Substitutions in a nanobody against FK506-binding protein 1

The target was FK506-binding protein 1, with the sequence: MSEELPQIEIVQEGDNTTFAKPGDTVTIHYDGKLTNGKEFDSSRKRGKPFTCTVGVGQVIKGWDISLTNNYGKGGANLPKISKGTKAILTIPPNLAYGPRGIPPIIGPNETLVFEVELLGVNGQ

The starting nanobody, numbered sequentially along its chain, was: QLQLVESGGGLVQAGGSMRLSCAASGTIDNFIMGWHRQAPGKQRELVAKIFGEDTYYDDSVKGRFTISRDNTKNTVYLQMNSLKVEDTAVYYCAALHILIPKEYYWGQGTQVTVSS

The predicted pose of the binder on its target:
């Protein structure tokens, strides 16, 4: 249903003042893993951060929800992510690639685990 | 918009080899790159995919085809060895962004014809 939320664990606090809103551009380092620990992607290994627009359906829904604090609506046990935050996002399949996945990289109904670091919001 | 242009197709005898190239108009770092083929009267089918160091091959081409990429040239290759008549098809390059599902692009295709 529409209220399933990702799980967010804050590993390192950010500045607690700079937050992304829907339509903002963010710069992020991430490592994406399956629940069995297999890494499927890493911006760190490529040596350059990833930039995207959040809250607009450009990226998977779990990222949109996590990075915009549920489009500004918040949620039970949904910590905010500010610039400088390192967090672990556990994203259920319906907020990621669902029953289709992207085989063979990401199988059907995979829960994804992203270790993220929010480096900037709108170039700040 | 990422544009993909295939080249390298043509006529080859069974048992021969051929290398296809797919030149992209921009960086392919974040894209799952793939080759698909469509034989006459058949549905388009996946042949091979590559992302980072991970590769996947359809069972019909395992051991004969090799996908590779050169990110500095934004180019993906398909080396096809031990070609069979049933490999005859139009071969299409595809790109799917790993994090942006709407960024999915196709080339125009290159014909491969394997004669007996």
């Amino acid at each position: 249903m529409s209220e399933e939320l990702p799980q967010i664990e804050i590993v390192q606090e950010g500045d607690n003042t700079t937050f992304a809103k829907p339509g903002d551009t963010v710069t992020i380092h991430y490592d994406g893993k399956l629940t069995n620990g297999k890494e499927f992607d890493s911006s760190r290994k490529r040596g350059k951060p990833f930039t995207c627009t959040v809250g607009v359906g450009q990226v998977i829904k779990g990222w949109d929800i996590s990075l915009t604090n549920n489009y500004g609506k918040g949620g039970a046990n949904l910590p905010k992510i500010s610039k400088g935050t390192k967090a672990i996002l556990t994203i259920p399949p319906n907020l990621a690639y669902g029953p289709r996945g992207i085989p063979p990289i990401i199988g059907p109904n995979e829960t994804l685990v992203f270790e993220v670091e929010l480096l900037g919001v709108n170039g700040q | 918009q990422l544009q993909l242009v295939e080249s390298g197709g043509g006529l080859v005898q069974a048992g021969g080899s051929m290398r296809l190239s797919c030149a992209a108009s921009g960086t392919i770092d974040n894209f799952i790159m793939g080759w698909h083929r469509q034989a006459p009267g058949k549905q388009r089918e996946l042949v091979a995919k590559i992302f980072g160091e991970d590769t996947y091959y359809d069972d019909s081409v395992k051991g004969r085809f090799t996908i590779s990429r050169d990110n500095t040239k934004n180019t993906v290759y398909l080396q096809m060895n031990s070609l069979k008549v049933e490999d005859t098809a139009v071969y299409y390059c595809a790109a799917l962004h790993i994090l942006i599902p709407k960024e999915y692009y196709w080339g125009q295709g290159t014909q491969v014809t394997v004669s007996s």

All structures and binding effects described here were computed, and only experiments could confirm them.

In the first step, D54->E in the nanobody's CDR2 was predicted to leave affinity for the target about the same. D54 had formed a salt bridge with target K38, whereas the longer glutamate kept the charge but found no stable partner. This suggested that the bridge contributed little in this setting. The starting sequence remained the template, the best design so far and the basis for the next substitution.

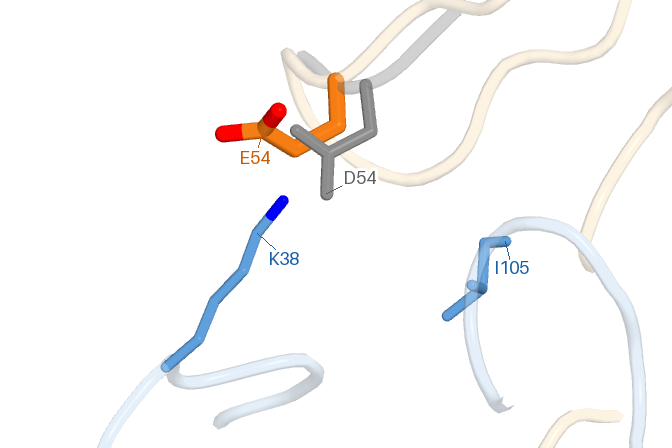
D54->E beside target K38 and I105, with the old side chain in gray, the new one in orange and target residues in blue. Dashes in these pictures mark polar contacts in a single prediction; the discussion ignores those that don't recur across predictions.

The next step tried D29->Y in CDR1 with I100->Y in CDR3, and binding dropped, according to the model. D29 had rested against target R46 and paired with the charge of target K48, while I100 had lain against target F50 and Q58. Neither tyrosine could be placed with confidence, so the contacts could not show whether lost charge, added bulk or something else was responsible. The pair was set aside.

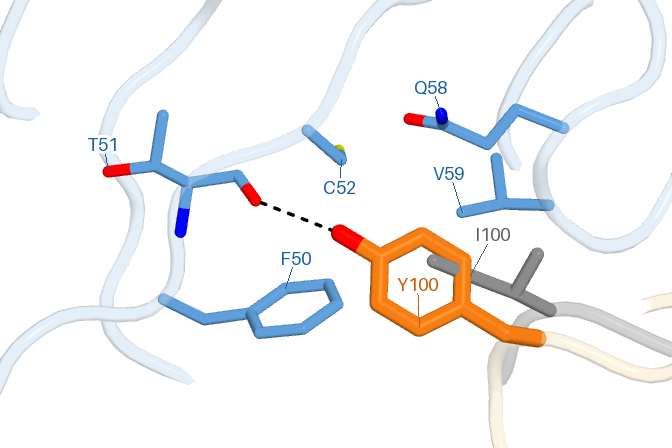
I100->Y with target F50, T51, C52, Q58 and V59.

A pass with T27->I in CDR1 and L96->M in CDR3 seemed neutral for predicted binding. Residue 27 only grazed target K48 as either threonine or isoleucine, and methionine at 96 met target I102 just as leucine had. With one hydrophobic side chain standing in for another at 96 and no new partner at 27, there was apparently little to gain. The template was unchanged.

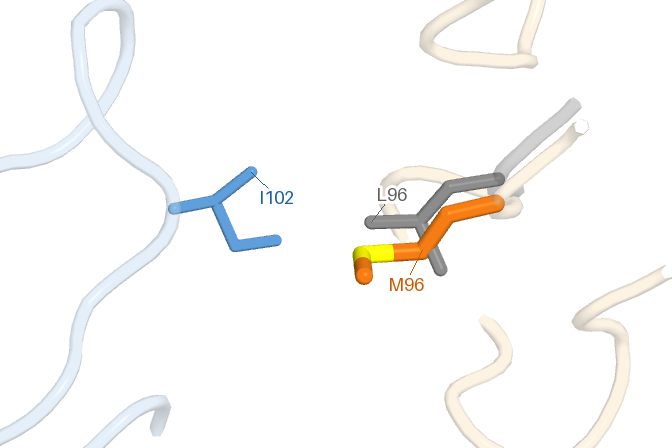
L96->M beside target I102.

In silico, K49->W in CDR2 made little difference to affinity. The lysine had donated a hydrogen bond to the backbone of target P103, and the tryptophan instead lay against target P104 and I105. Nonpolar contact with this loop may have roughly repaid the lost bond. The template kept K49.

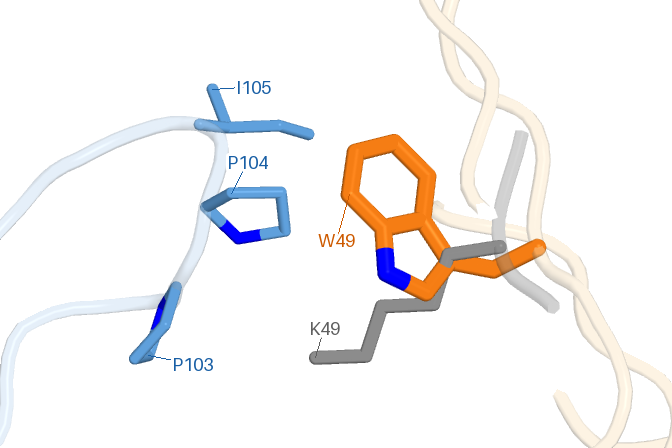
K49->W with target P103, P104 and I105.

When Y56->M was tried in CDR2, modelled binding rose. Tyrosine had contacted target P104 alone, but methionine reached both P103 and P104, plausibly because a flexible, nonpolar chain could follow the surfaces of adjacent proline rings. Elsewhere, nanobody K49 and D54 gained contact with target P104 and nanobody I98 with target I102, while nanobody F51 lost contact with target D41. The benefit may therefore have been spread across the interface. M56 entered the template.

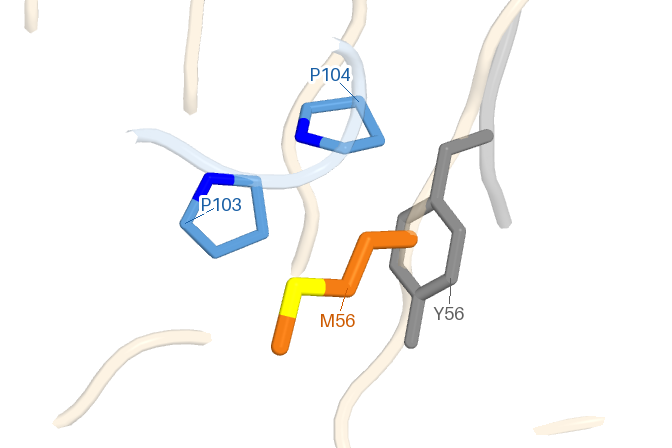
Y56->M beside target P103 and P104.

The CDR3 substitution I100->K appeared to help binding in the prediction. Lysine preserved the isoleucine's contacts with target F50 and Q58, added target C52, and formed a hydrogen bond to the backbone of target T51. Lysine can do both jobs because its hydrocarbon stem covers nonpolar surface while its amino group reaches a carbonyl oxygen, which probably suited this strand of the target. The neighbouring nanobody residue L99 also gained a main-chain hydrogen bond with target I60. K100 was carried forward alongside M56.

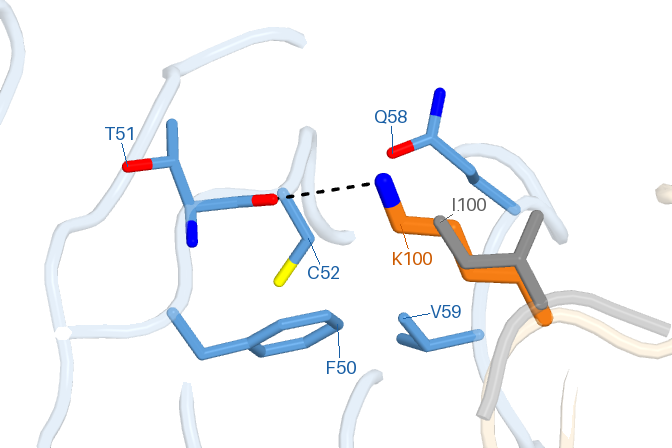
I100->K with target F50, T51, C52, Q58 and V59.

By computation, L99->V in CDR3 was expected to lower affinity. Leucine had sat among the aromatic target residues Y30, F50, W63 and F114. Valine, one carbon shorter, held on to target F50 and W63 and the main-chain bond with target I60, but no longer reached Y30 or F114. It probably left the aromatic pocket underfilled, and a contact gained between nanobody I32 and target I105 did not make up the difference. L99 was retained.

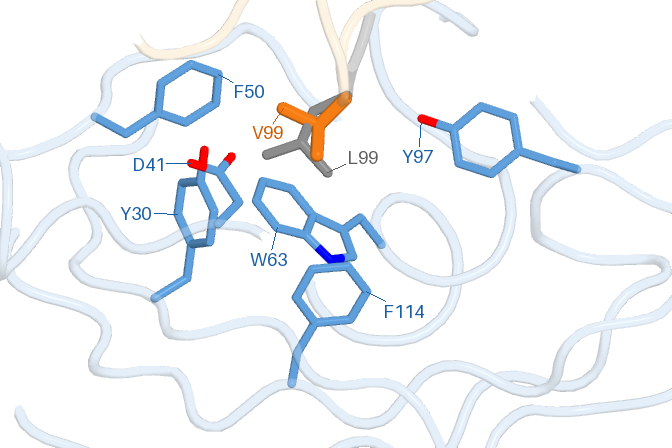
L99->V among target Y30, D41, F50, W63, Y97 and F114.

F51->L and M56->I were tried together in CDR2, and binding fell in the model. Leucine at 51 still touched target I105, but isoleucine at 56 kept only target P104 and gave up P103. Nanobody I98 gained contact with target D41. The shorter, branched residue at 56 may have fitted the prolines less well, although removing the ring at 51 could also have mattered. Neither substitution was kept.

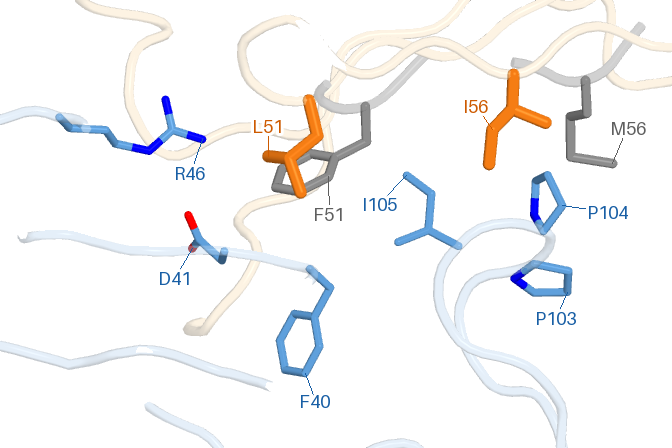
F51->L and M56->I with target F40, D41, R46, P103, P104 and I105.

A pass with D29->E and N30->D in CDR1 seemed to leave computed binding where it was. Residue 29 leaned on target R46 with either acidic side chain. N30 had only brushed target Y30, D41 and R46, and aspartate brushed R46 alone. Extra negative charge near an arginine might look attractive, but no salt bridge formed, and the template stood.

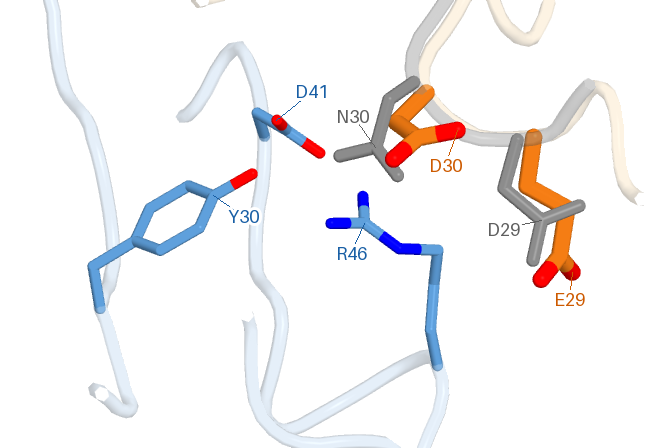
D29->E and N30->D with target Y30, D41 and R46.

In silico, the CDR2 pair F51->Y and D54->E raised affinity for the target. Tyrosine kept the phenylalanine's contact with target I105, added contact with target F40 and formed a hydrogen bond to that residue's backbone, presumably through its new hydroxyl. E54 preserved the salt bridge to target K38 and the contact with target P104, and now lay against K38 while losing target I105. Nanobody I32 also gained target I105, and nanobody I98 gained target D41. Because D54->E had been neutral alone, tyrosine was a plausible source of the gain, but that earlier test used a different template and could not settle the matter. Both substitutions joined the template.

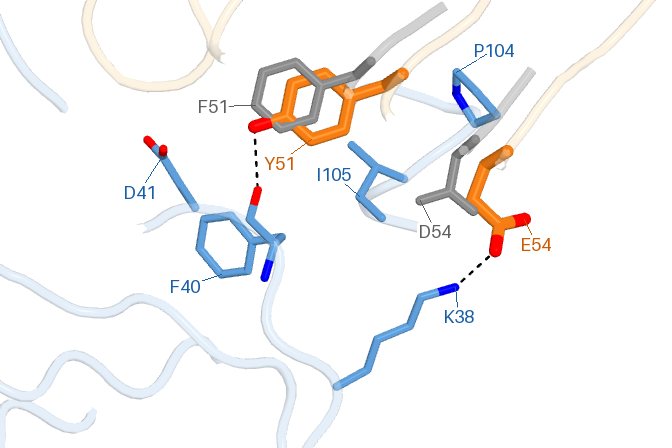
F51->Y and D54->E with target K38, F40, D41, P104 and I105.

The following step tried I32->Y in CDR1 with Y51->Q, and predicted binding dropped sharply. Tyrosine at 32 touched the same target residues as isoleucine, I102 and I105. Glutamine at 51 kept target I105 but lost both the packing and the hydrogen bond with target F40. Although nanobody P101 gained target I60, nanobody E54 lost target P104, I98 lost target I102, and K100 lost its bond to target T51. Such scattered losses suggested a shift in how the nanobody sat, which could not be assigned to either substitution alone. Both were discarded.

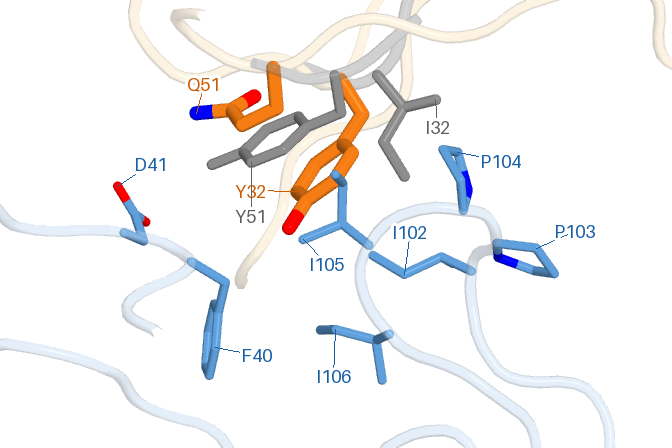
I32->Y and Y51->Q with target F40, D41, I102, P103, P104, I105 and I106.

L96->V looked neutral for binding in the model. In this template the leucine barely reached target I102, and valine did the same. Small changes elsewhere may have cancelled out, as nanobody Y51 gained target P104, nanobody P101 exchanged target V59 for Y97, and nanobody I32 lost target I105. Like the earlier methionine, valine pointed to a tolerant position on the margin of the interface. L96 stayed.

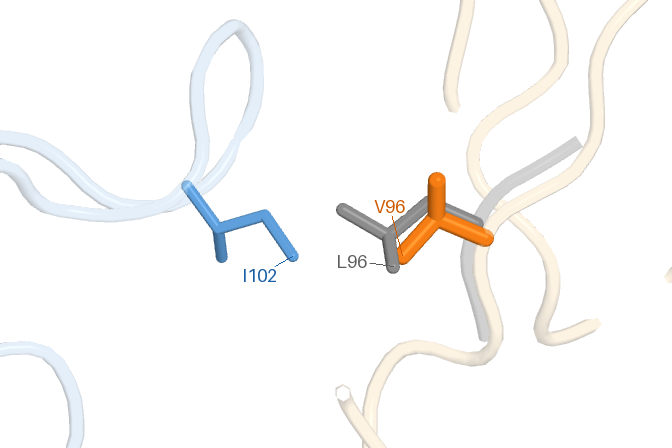
L96->V beside target I102.

In the calculation, M56->Y combined with K100->T lowered affinity. The restored tyrosine only skimmed target P104, where methionine had covered both prolines. Threonine at 100 kept target Q58 but lost target F50 and the bond to the backbone of target T51, probably for lack of reach. New contacts elsewhere, including a hydrogen bond from nanobody E103 to target Q58, did not compensate. The result agreed with the separate gains predicted earlier for M56 and K100, and both remained in the template.

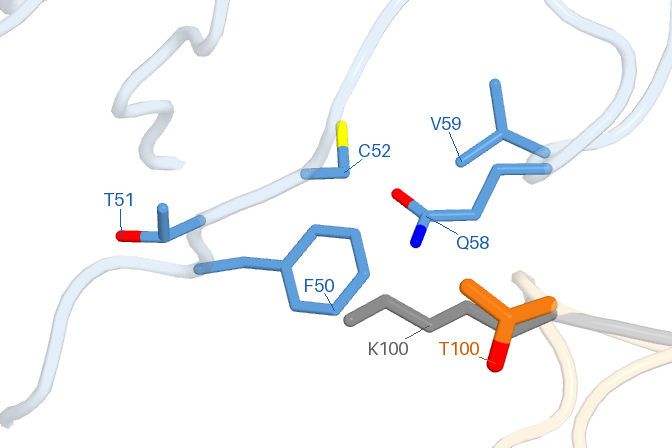
K100->T with target F50, T51, C52, Q58 and V59.

When N30->I and M56->L were tried, modelled binding held steady. Isoleucine at 30 kept the asparagine's contact with target R46 and added target F50, while leucine at 56 held target P103 but not P104. Nanobody Y51 also stopped packing against target F40, and nanobody I98 against target D41. A hydrophobic gain in CDR1 may have balanced these losses, though the paired test could not show it. The template did not change.

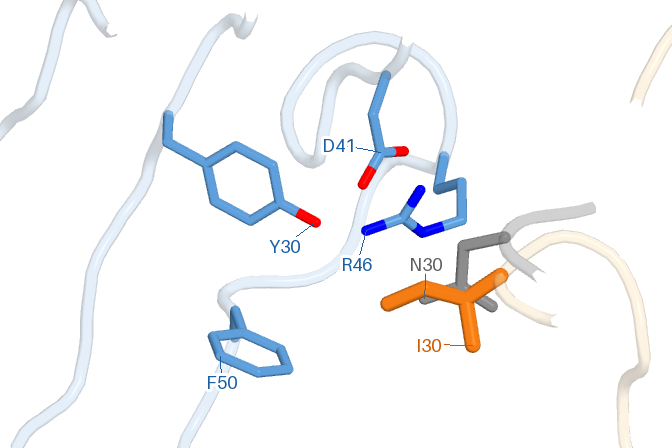
N30->I with target Y30, D41, R46 and F50.

A pass with K102->R in CDR3 seemed neither to help nor to hurt predicted binding. Lysine had scarcely touched target G57, whereas arginine formed a hydrogen bond to its backbone. Meanwhile, nanobody I32 lost contact with target I105. A peripheral hydrogen bond often does little more than replace one with water, which may explain the lack of benefit. K102 was kept.

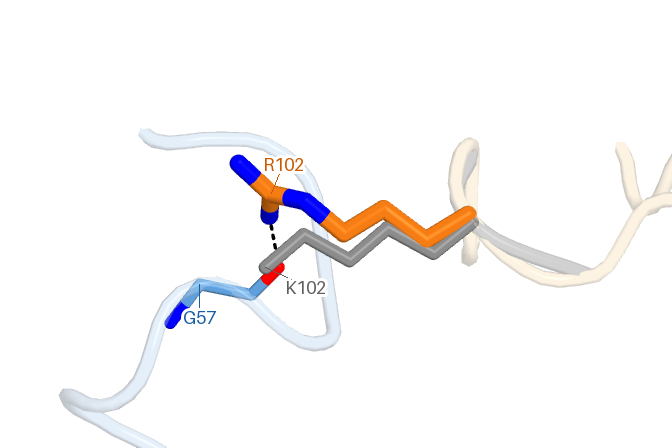
K102->R beside target G57.

In silico, I32->W lowered affinity by a large margin. Isoleucine had contacted both target I102 and I105, but the much larger tryptophan touched only I105. Nanobody Y51 lost its packing against target F40 and nanobody I98 lost target I102, although nanobody K49 regained a hydrogen bond to the backbone of target P103. The bulky ring probably disturbed the fit around this target loop, an interpretation consistent with the earlier sharp drop for the pair containing Y32. The template retained I32.

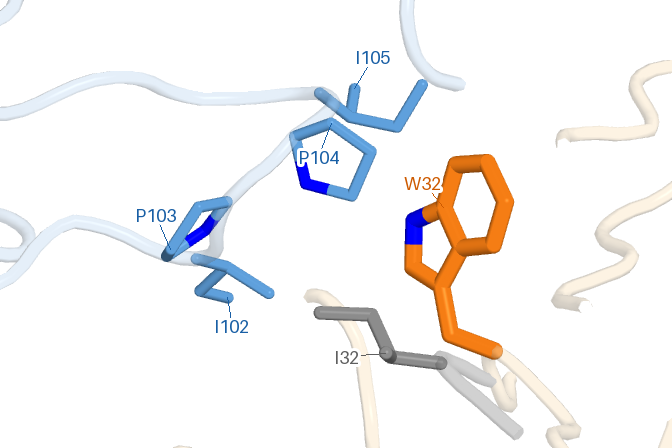
I32->W with target I102, P103, P104 and I105.

The best design overall carried F51->Y, D54->E, Y56->M and I100->K. It was predicted to bind far better than the starting nanobody, and its interface was modelled with confidence.

Its sequence was: QLQLVESGGGLVQAGGSMRLSCAASGTIDNFIMGWHRQAPGKQRELVAKIYGEETMYDDSVKGRFTISRDNTKNTVYLQMNSLKVEDTAVYYCAALHILKPKEYYWGQGTQVTVSS

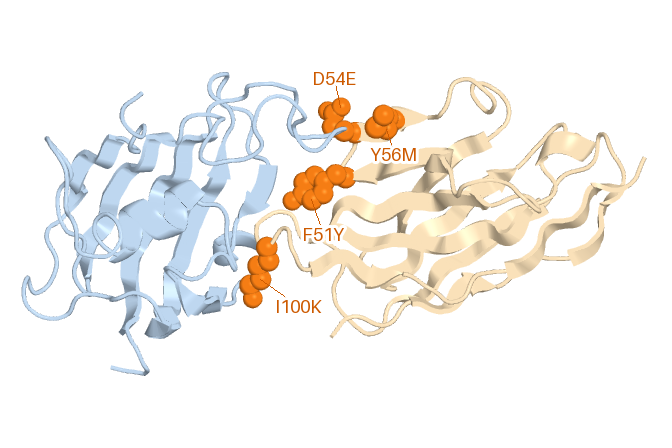
The whole final complex, with the target in pale blue, the nanobody in pale orange and the side chains that differ from the start as orange spheres.

For this target, the predictions favored a CDR3 that filled the aromatic pocket and made hydrogen bonds around it. Leucine at nanobody position 99 reached target Y30, F50, W63 and F114, with its main chain bonded to target I60. Lysine at 100 supplied both a long nonpolar stem for target F50 and a donor for the backbone of target T51. Nanobody H97, I98 and P101 added further contacts, but were never varied.

Along the target loop from I102 to I105, the predictions favored a compact hydrophobic isoleucine at nanobody position 32 and a flexible methionine at 56 spanning both prolines. They also favored, as a pair, a tyrosine at 51 that linked target F40 and I105 and a glutamate at 54 facing target K38. The substitutions tested at nanobody positions 27, 30, 49, 96 and 102 offered no clear advantage. The predictions argued most strongly against a large aromatic residue at 32, and also against shortening L99. From paired substitutions only, they cautioned against removing the ring at 51, placing threonine or tyrosine at 100, and replacing the acid at 29 with tyrosine.